A tryptophan on a helix, with a tyrosine beside it and a glutamate about one turn along, marks a site on the DUF6876 domain-containing protein from Arsenicibacter rosenii. Loops and a short stretch of strand complete the surface, and the binder is a nanobody of 116 residues. The structures here are models, and every effect on binding is a computed estimate that no experiment has checked.

Target sequence: MTPAEKADHLTKELRRFTGTVTWFRHILFPKYLYTEGVRFLAEEAEAYWLIEMIFAFQTKPVIRNAGYFQAWDLIVHDNKTATLTCENGNCDLVFTHHLTFTDFPLPKVKMFFIHDTLLLTSEY

Starting nanobody: EVQLQASGGGLVQAGGSLRLSCAASRSLSSFTFLGWYRQAPGKQRELVASILYGDVLYYPDSVKGRFAISRDNAENTVYLQMNSLKPEDTAVYYCNTLDKKERQFWGQGTQVTVSS

In silico complex, binder last:
């Protein structure tokens, strides 16, 4: 499967997640939950590292002070670098992190972190 | 199947330094998370240093500026340099790794005791 075909396939599969009936805890960050859609993303994209980064960053003051609603956006650039951003509930950009390399298969993904739970935007 | 061997703990005076080592039985490149945790009696285990995906270093505020995590890929070893130690840093320290499939591996603990 080419990178473009994988990205298209994964995008189609992700939109099927419009809610969740089961929540999962990350073994290193048991305070936080994630949804069926996020688990599917992490497994299919080999992207548990993204969940882990978002959860680890919750200890940063700028993130802790963003409130109960956060919008996390990963953008992968053509040169395989990436930018991970966090916005608060007022659409203020509160955090930017640059990745020097990723093989993440999608050009972008956006997730919400709401009341200690990470979910796909389609599951909101 | 991954063995992690932590060492370097001991008794140290407040203000002193220690360096912990964690030798892995596999290449460190096989992991997406390398971390040090600590647990004091009666407290929950807490992350004190990590190397995240993409070699991003992360520390909680309680140790930022005092602790430094590093790795030596040739020796398959993760280090924790602890400076300006305080009595509240007294704990058992554990190294920990995750691979791409979320499989978790823990080392045995090494005791760090900081006297006043």
């Amino acid at each position: 499967m080419t990178p473009a075909e994988k990205a298209d396939h994964l995008t189609k599969e992700l939109r099927r997640f419009t809610g969740t009936v089961t929540w999962f805890r990350h073994i290193l960050f048991p305070k936080y939950l994630y949804t069926e859609g996020v688990r599917f993303l992490a497994e299919e994209a080999e992207a548990y590292w993204l969940i882990e980064m978002i959860f680890a960053f919750q200890t940063k003051p700028v993130i802790r002070n963003a409130g109960y609603f956060q919008a996390w956006d990963l953008i992968v650039h053509d040169n395989k670098t990436a930018t991970l951003t966090c916005e608060n509930g007022n659409c203020d950009l509160v955090f930017t992190h640059h990745l020097t390399f990723t093989d993440f298969p999608l050009p972008k993904v956006k997730m919400f972190f709401i009341h200690d739970t990470l979910l796909l935007t389609s599951e909101y | 199947e991954v063995q992690l061997q932590a060492s370097g703990g001991g008794l140290v005076q407040a203000g002193g330094s220690l360096r912990l080592s964690c030798a892995a039985s596999r290449s460190l490149s096989s992991f997406t998370f390398l971390g040090w945790y600590r647990q004091a009696p009666g407290k929950q285990r807490e992350l004190v240093a990590s190397i995240l995906y993409g070699d991003v270093l992360y520390y909680p505020d309680s140790v930022k500026g005092r602790f430094a995590i590093s790795r030596d890929n040739a020796e398959n070893t993760v280090y924790l340099q602890m400076n300006s130690l305080k009595p509240e840093d007294t704990a058992v320290y554990y190294c920990n790794t995750l691979d791409k499939k979320e499989r978790q591996f823990w080392g045995q603990g090494t005791q760090v005791t900081v006297s006043s």

Residues are numbered sequentially along each chain, not by an antibody scheme, and all mutations are in the nanobody. At the outset, its CDR2 lies against the target's helical face around Trp49, Met53 and Ala56, while CDR1 and CDR3 approach the target loop carrying Leu28. The starting design serves as the first lead.

Round 1 combines Gly54→Asp in CDR2 with Leu98→Gln in CDR3. The glycine has no stable contact, and the leucine rests against the target's Leu28 and Glu52. The predicted effect is positive, so the pair becomes the current lead. Asp54 hydrogen-bonds to target His97 and Thr100, and Gln98 to target Glu52. The pose also shifts, bringing the nanobody's Tyr58 onto target Phe29 and its Lys100 onto target Glu46. Giving polar groups polar partners may help, though neither mutation can be credited alone.

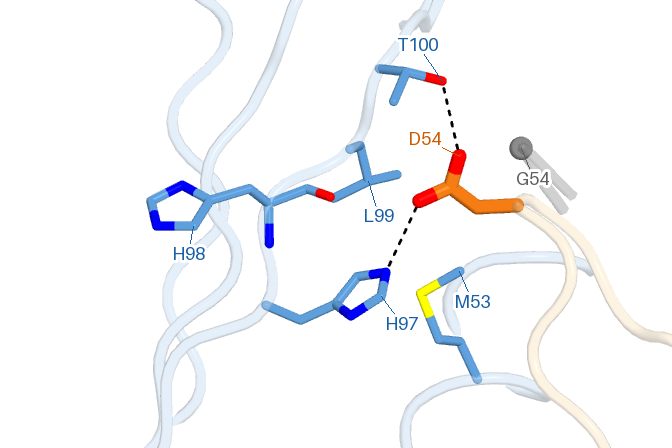
Gly54→Asp beside target Met53, His97 and Thr100, with the old side chain in gray, the new one in orange and target residues in blue. Here and below, any dashes link polar atoms that lie close in one sampled model; only those that persist from model to model count as bonds in the text.

Round 2 makes Lys100→Arg and Lys101→Asn in CDR3. Both lysines lie against the target's Glu46, and Lys100 forms salt bridges with that residue and with target Asp103. Together the mutations have a negative predicted effect, and the lead stands. Arg100 keeps both salt bridges and Asn101 hydrogen-bonds to Glu46, but neither retains the lysines' packing. Losing that fit, or a positive charge near an acidic patch, could account for the drop.

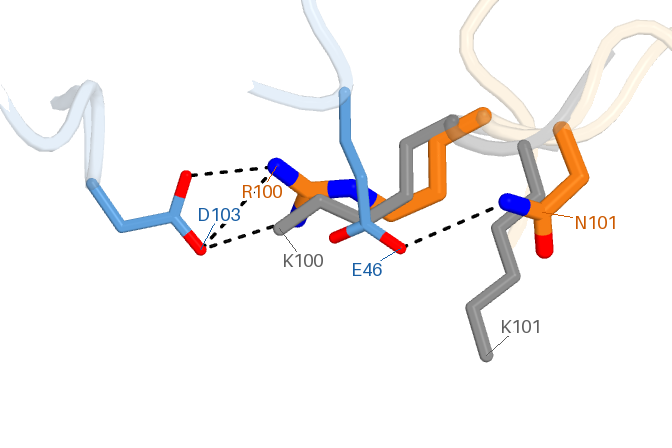
Lys100→Arg and Lys101→Asn with target Glu46 and Asp103.

Round 3 pairs Asp54→Ser with Gln104→Glu in CDR3. The aspartate hydrogen-bonds to the target's His97 and Thr100, while the glutamine has no regular partner in this pose. Here the predicted effect is positive, and both mutations enter the lead. Ser54 keeps the bond to His97 and nestles against it and target Met53; Glu104 makes no lasting contact. A small, neutral hydroxyl may suit this partly hydrophobic spot better than a carboxylate, although a contribution from Glu104 cannot be excluded.

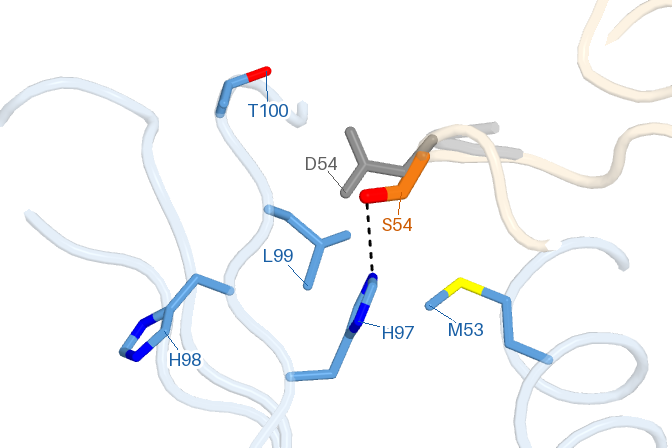
Asp54→Ser near target Met53, His97, Leu99 and Thr100.

Round 4 brings Leu52→Phe and Tyr58→Trp to CDR2, where the leucine touches target Glu52 and the tyrosine touches target Phe29. The predicted effect is essentially neutral, leaving the current lead in place. Phe52 spreads across the target's Leu28, Phe29, Glu52 and Ala56, and Trp58 moves from Phe29 to Ala56. The larger rings appear to be tolerated, but a gain at one position could be masking a loss at the other.

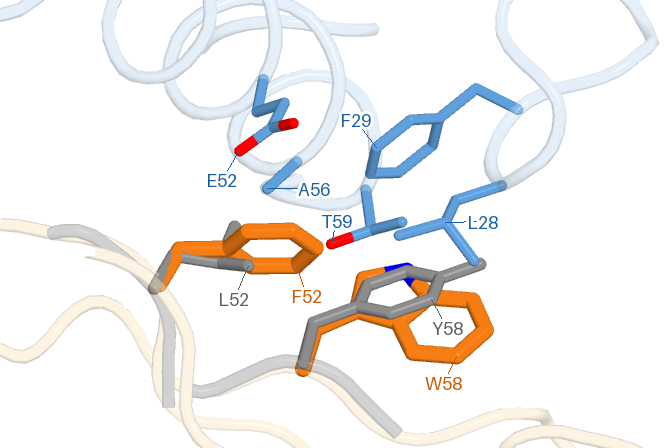
Leu52→Phe and Tyr58→Trp among target Leu28, Phe29, Glu52 and Ala56.

In round 5 the mutations are Phe33→His in CDR1 and Tyr53→Pro in CDR2. Phe33 leans on the target's Leu28. Tyr53 covers target Trp49, Met53 and Leu99 and hydrogen-bonds to the backbone of target Phe101. The predicted effect is strongly negative, and the pair is dropped. No reliable binding arrangement emerges. Histidine is a more polar neighbor for leucine, and proline removes a broad ring while constraining the backbone, so either could be responsible.

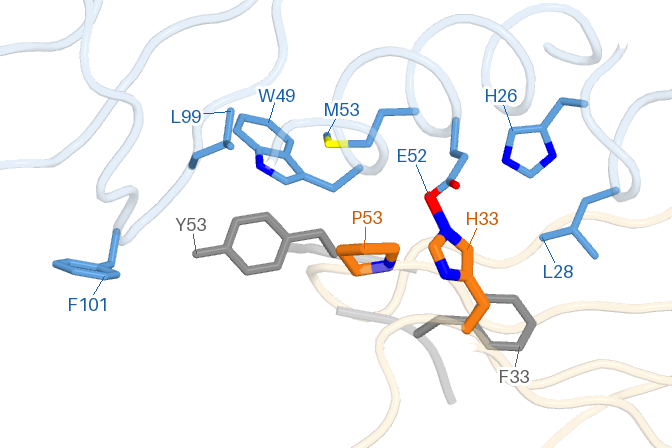
Tyr53→Pro and Phe33→His with target Leu28, Trp49, Met53, Leu99 and Phe101.

Round 6 tests Ser29→Phe, at a CDR1 position with no consistent target contact. A large negative effect is predicted, and the serine stays. The phenylalanine finds no partner either, so the contacts do not explain the result. A bulky ring might disturb the shape of the loop.

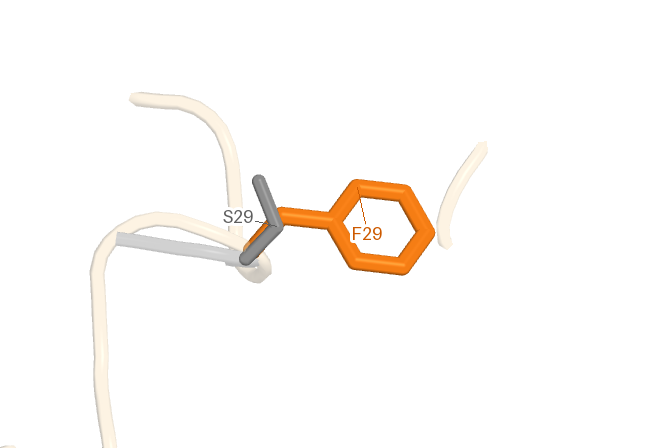
Ser29→Phe, with no target residue near enough to be drawn.

Round 7 is Asp55→Gly in CDR2, where the aspartate has no lasting hold on the target. The predicted effect is sharply negative, so Asp55 is kept. The models no longer place the nanobody with confidence. No lost contact accounts for this, but glycine may loosen the turn that presents the neighboring Tyr53, Ser54 and Val56.

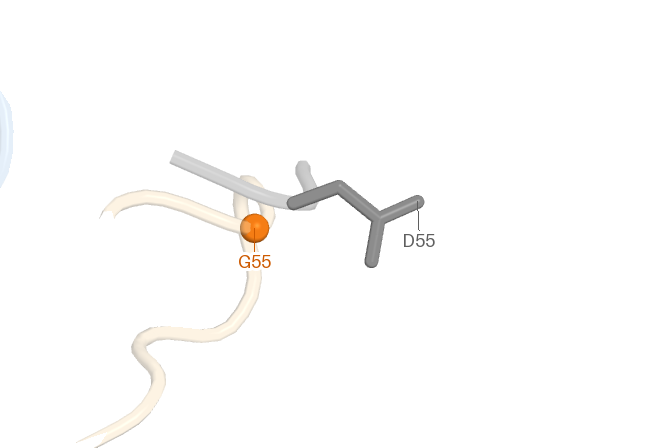
Asp55→Gly, with no target residue within drawing range.

Round 8 makes Gln98→Arg in CDR3. In the current lead, the glutamine only grazes the target's Glu52. The predicted effect is strongly positive, and this variant takes over as lead. Arg98 forms a salt bridge with Glu52, and the nanobody's Glu102 no longer sits close to that like charge. The nanobody's Tyr53 also moves its hydrogen bond from the backbone of target Phe101 to target Thr102. Arginine probably succeeds by supplying both the reach and the opposite charge that this glutamate favors.

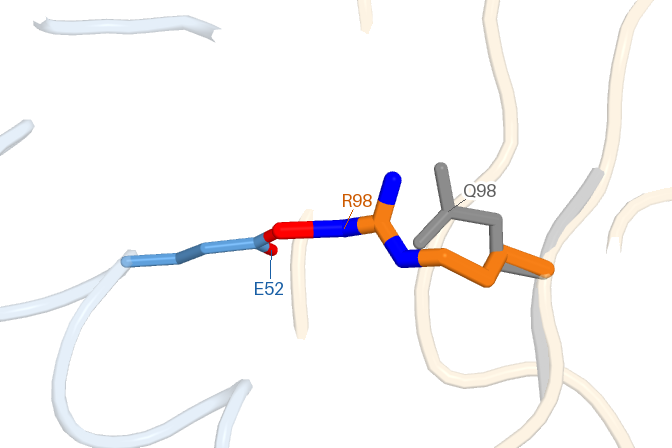
Gln98→Arg beside target Glu52.

Round 9 combines Ser54→His and Val56→Trp in CDR2. The serine sits against target Met53 and Leu99 and hydrogen-bonds to target His97; the valine contacts target Met53 and Phe57. For this pair the predicted effect is heavily negative, and the lead is unchanged. The complex has no dependable modeled pose. Two rings in place of two compact side chains may crowd the loop away from the target.

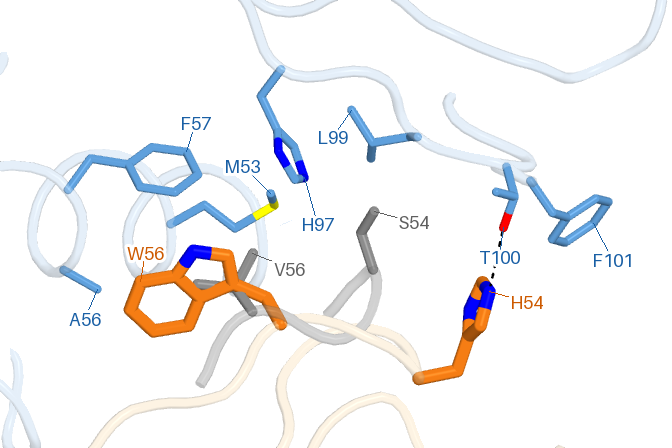
Val56→Trp and Ser54→His near target Met53, Phe57, His97 and Leu99.

Round 10 introduces Tyr53→Ile with Ser54→Asp. The tyrosine spans the target's Trp49, Met53, Leu99 and Thr102, hydrogen-bonding to the last, and the serine bonds to target His97 beside Met53 and Leu99. The result is a large negative predicted effect, and neither mutation is retained. Ile53 reaches only Trp49 and Met53. Asp54 hydrogen-bonds to target His97 and Thr100 but gives up the serine's packing. Those extra polar bonds seem unable to make up for the lost coverage.

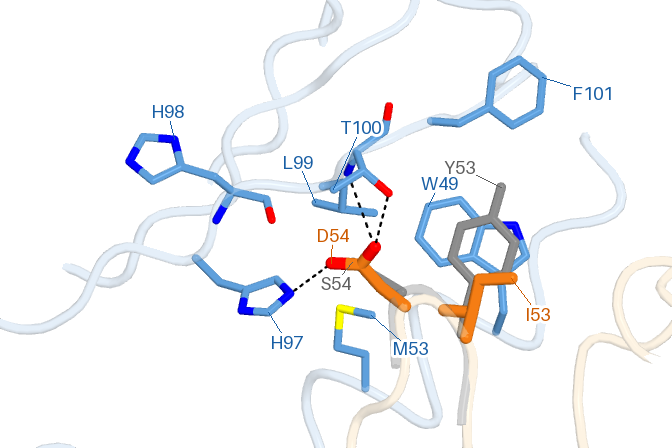
Ser54→Asp and Tyr53→Ile with target Trp49, Met53, His97, Leu99 and Thr100.

Round 11 consists of Leu52→Tyr and Tyr53→Arg. Leu52 rests on the target's Glu52, and Tyr53 holds the patch running from target Trp49 to Thr102. The predicted effect is again strongly negative, and the current lead remains. Where this variant would sit is uncertain. Arginine would put a charge on a largely hydrophobic surface, a plausible cause, though the bulk and hydroxyl of Tyr52 could also interfere.

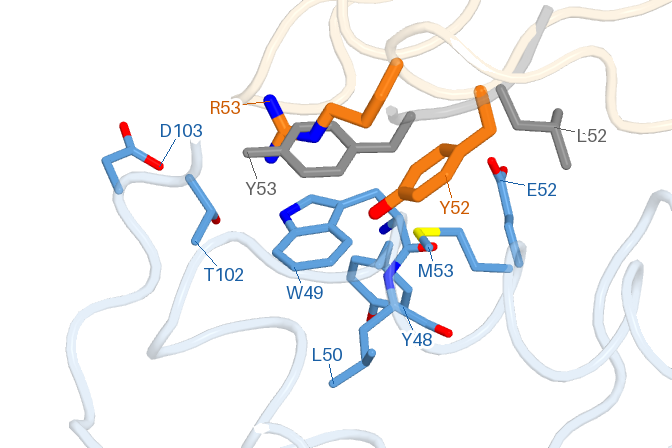
Tyr53→Arg and Leu52→Tyr laid onto the earlier design's pose, near target Trp49, Glu52, Met53 and Thr102.

Round 12 tries Tyr58→Gly, removing a CDR2 ring that lies against target Phe29 and Thr59. On its own, this has a large negative predicted effect and is set aside. The models fail to settle on a convincing complex. Since tryptophan was tolerated here alongside Phe52, the position probably needs a substantial side chain, and glycine may also destabilize the local backbone.

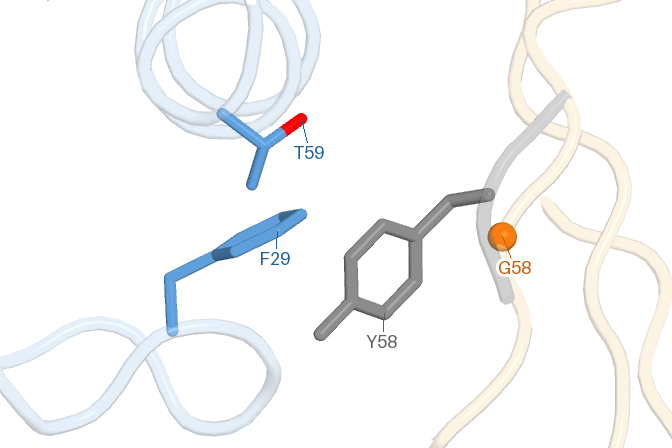
Tyr58→Gly beside target Phe29 and Thr59.

Round 13 makes Arg98→Leu and Glu102→Tyr in CDR3. Arg98 is salt-bridged to the target's Glu52, and Glu102 lies along target Tyr48. The predicted effect is markedly negative, so the lead holds. In a shifted pose, Leu98 touches target Ile27, Leu28 and Glu52, while Tyr102 meets target His26, Ile27 and Tyr48 and bonds to the Ile27 backbone. Meanwhile the salt bridge disappears, and the nanobody's Ser54 and Tyr58 lose their links to target His97 and Phe29. The new packing apparently cannot replace these interactions.

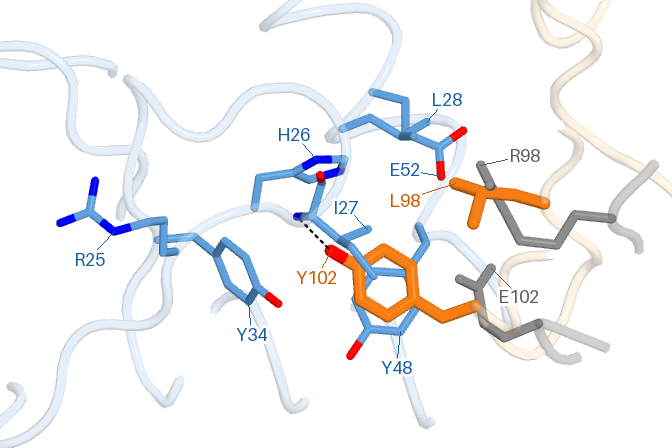
Glu102→Tyr and Arg98→Leu among target His26, Ile27, Leu28, Tyr48 and Glu52.

Round 14 examines Lys100→Pro. The lysine lies against target Glu46 and pairs its charge with both Glu46 and target Asp103. A negative effect is predicted, and Lys100 is kept. Proline still touches Glu46 but forms neither salt bridge, and the nanobody's Lys101 loses its packing there. The missing charge likely matters, and a stiffer CDR3 backbone may add to the cost.

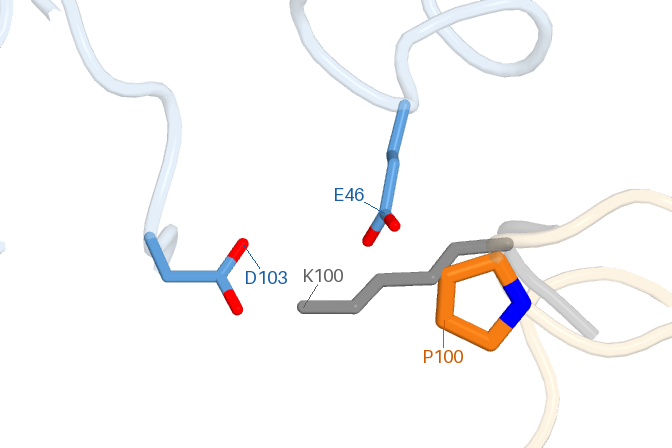
Lys100→Pro with target Glu46 and Asp103.

Round 15 is Ser54→Thr, adding a methyl group to the residue that touches target Met53 and Leu99 and bonds to target His97. Small as the mutation is, its predicted effect is strongly negative, and serine stays. Thr54 makes no sustained contact, and the nanobody's Asp55 takes over the bond to His97. The branched side chain may not fit the space or the turn that serine occupies.

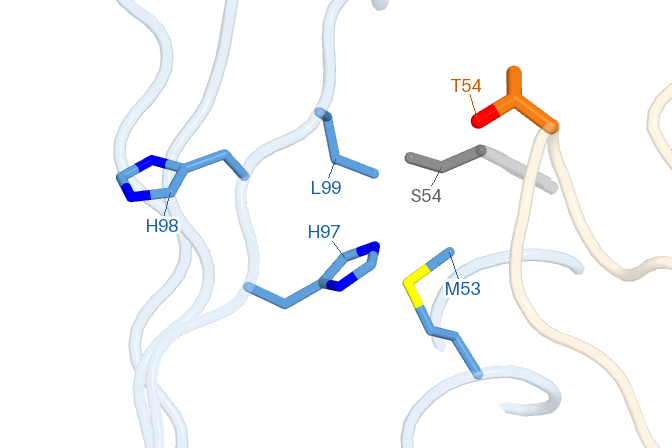
Ser54→Thr near target Met53, His97 and Leu99.

Round 16 joins Val56→Leu to Lys100→His. The valine contacts the target's Met53 and Phe57, and the lysine bridges target Glu46 and Asp103. Their combined predicted effect is negative by a wide margin, and both are discarded. Leu56 keeps only Phe57, while His100 lies against target Phe101 without either salt bridge. The nanobody's Thr32 also slips off target Trp49, and its Tyr53 loses the bond to target Thr102. Weaker charge pairing and a disturbed fit may both contribute.

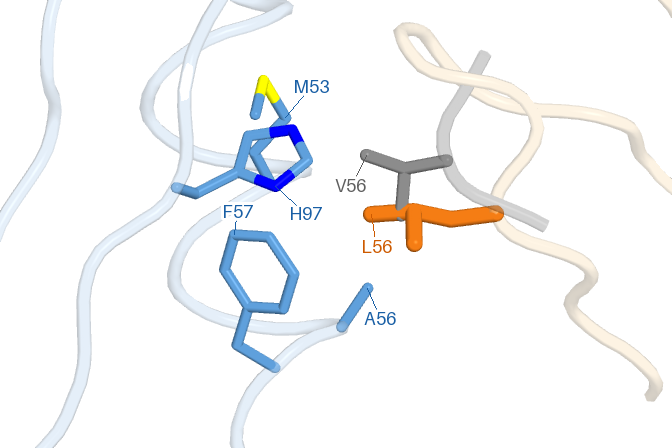
Val56→Leu beside target Met53, Ala56, Phe57 and His97.

Round 17 couples Val56→Leu with Tyr58→Phe. Val56 sits on target Met53 and Phe57, and Tyr58 on target Phe29 and Thr59. The predicted effect comes out negative, leaving the current lead as it is. Leu56 preserves both of the valine's contacts, but Phe58 retains only Phe29. The tyrosine hydroxyl may help the ring reach Thr59, or leucine may fit less well despite having the same neighbors.

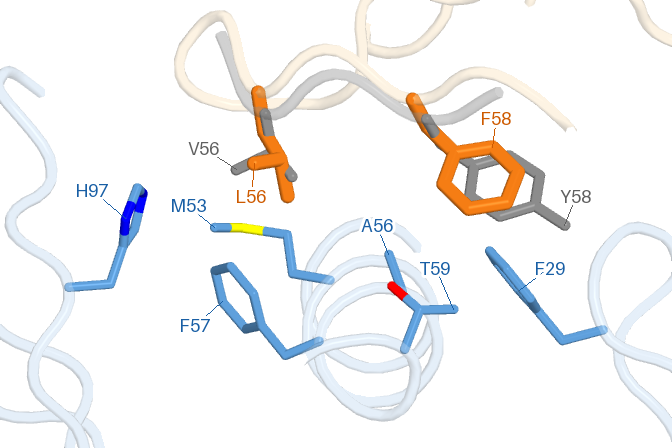
Val56→Leu and Tyr58→Phe with target Phe29, Met53, Phe57 and Thr59.

Round 18 makes Thr32→Ser in CDR1 and Ser54→Ala in CDR2. Thr32 rests against the target's Trp49, and Ser54 bonds to target His97 while touching Met53 and Leu99. The predicted effect is strongly negative, and the lead carries on without them. Ser32 only brushes Trp49, Ala54 keeps just Leu99, and the nanobody's Lys100 loses its salt bridge to target Glu46. The deleted methyl and hydroxyl each plausibly help seat the binder, though their shares are unresolved.

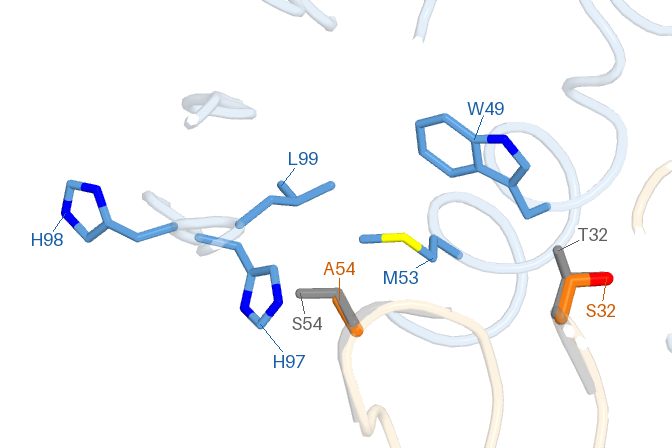
Ser54→Ala and Thr32→Ser near target Trp49, Met53, His97 and Leu99.

Round 19 combines Val56→Leu with Glu102→Gly. The valine touches target Met53 and Phe57, and the glutamate lies against target Tyr48. A large negative effect is predicted, so neither is adopted. Leu56 holds the same partners, but Gly102 loses touch with the target, and the nanobody's Tyr53 gives up its bond to target Thr102 for one to the Phe101 backbone. Glycine may leave CDR3 less well supported. Leucine at 56 never appears alone, so its own cost remains uncertain.

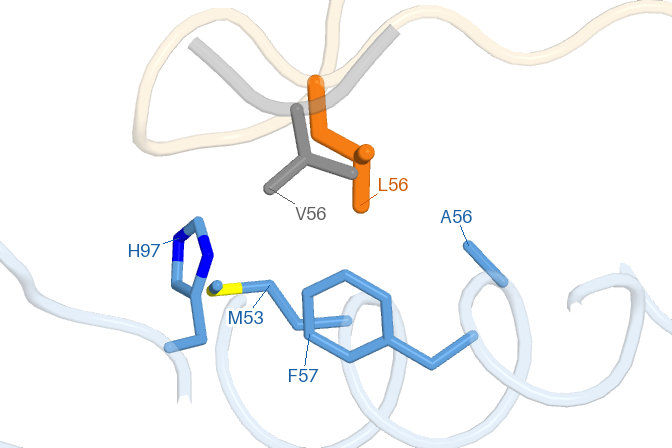
Val56→Leu with target Met53, Ala56, Phe57 and His97.

The best design overall is the lead from round 8, which differs from the start by Gly54→Ser, Leu98→Arg and Gln104→Glu. It is predicted to bind far better than the starting nanobody, and its interface is modeled with confidence.

Final nanobody: EVQLQASGGGLVQAGGSLRLSCAASRSLSSFTFLGWYRQAPGKQRELVASILYSDVLYYPDSVKGRFAISRDNAENTVYLQMNSLKPEDTAVYYCNTRDKKEREFWGQGTQVTVSS

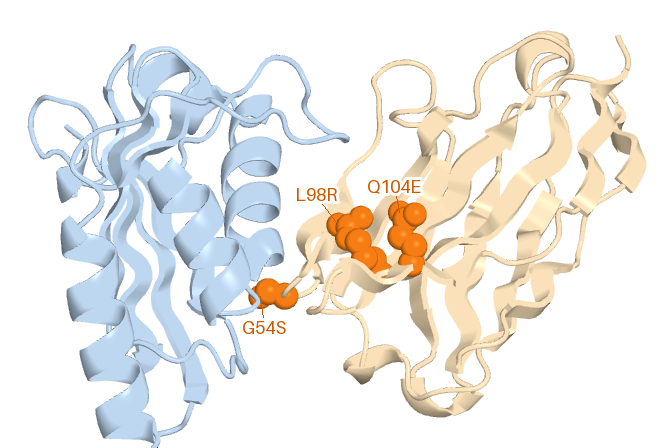
The whole final complex, with the target in pale blue, the nanobody in pale orange and the side chains that differ from the start as orange spheres.

The predictions favor a binder that meets this target's acidic residues with positive charge and fits closely over the hydrophobic surface beside them. The clearest single gain comes from arginine at binder position 98, opposite target Glu52. Lysines at 100 and 101 serve target Glu46, with Lys100 also reaching Asp103. In CDR2, the models prefer tyrosine at 53 across the target's Trp49, Met53, Leu99 and Thr102, a small unbranched hydroxyl at 54 for target His97, and an aromatic ring at 58 near target Phe29. Compact Val56 against target Met53 and Phe57, Thr32 on target Trp49, Phe33 on target Leu28 and Glu102 on target Tyr48 round out the favored set, though these were only altered in pairs.

The same predictions argue against removing the positive charges in CDR3, branching position 54, crowding 54 and 56, or stripping the rings from 53 and 58. They also favor keeping the binder's Ser29 and Asp55, which make no regular contact with the target but may shape the loops that do.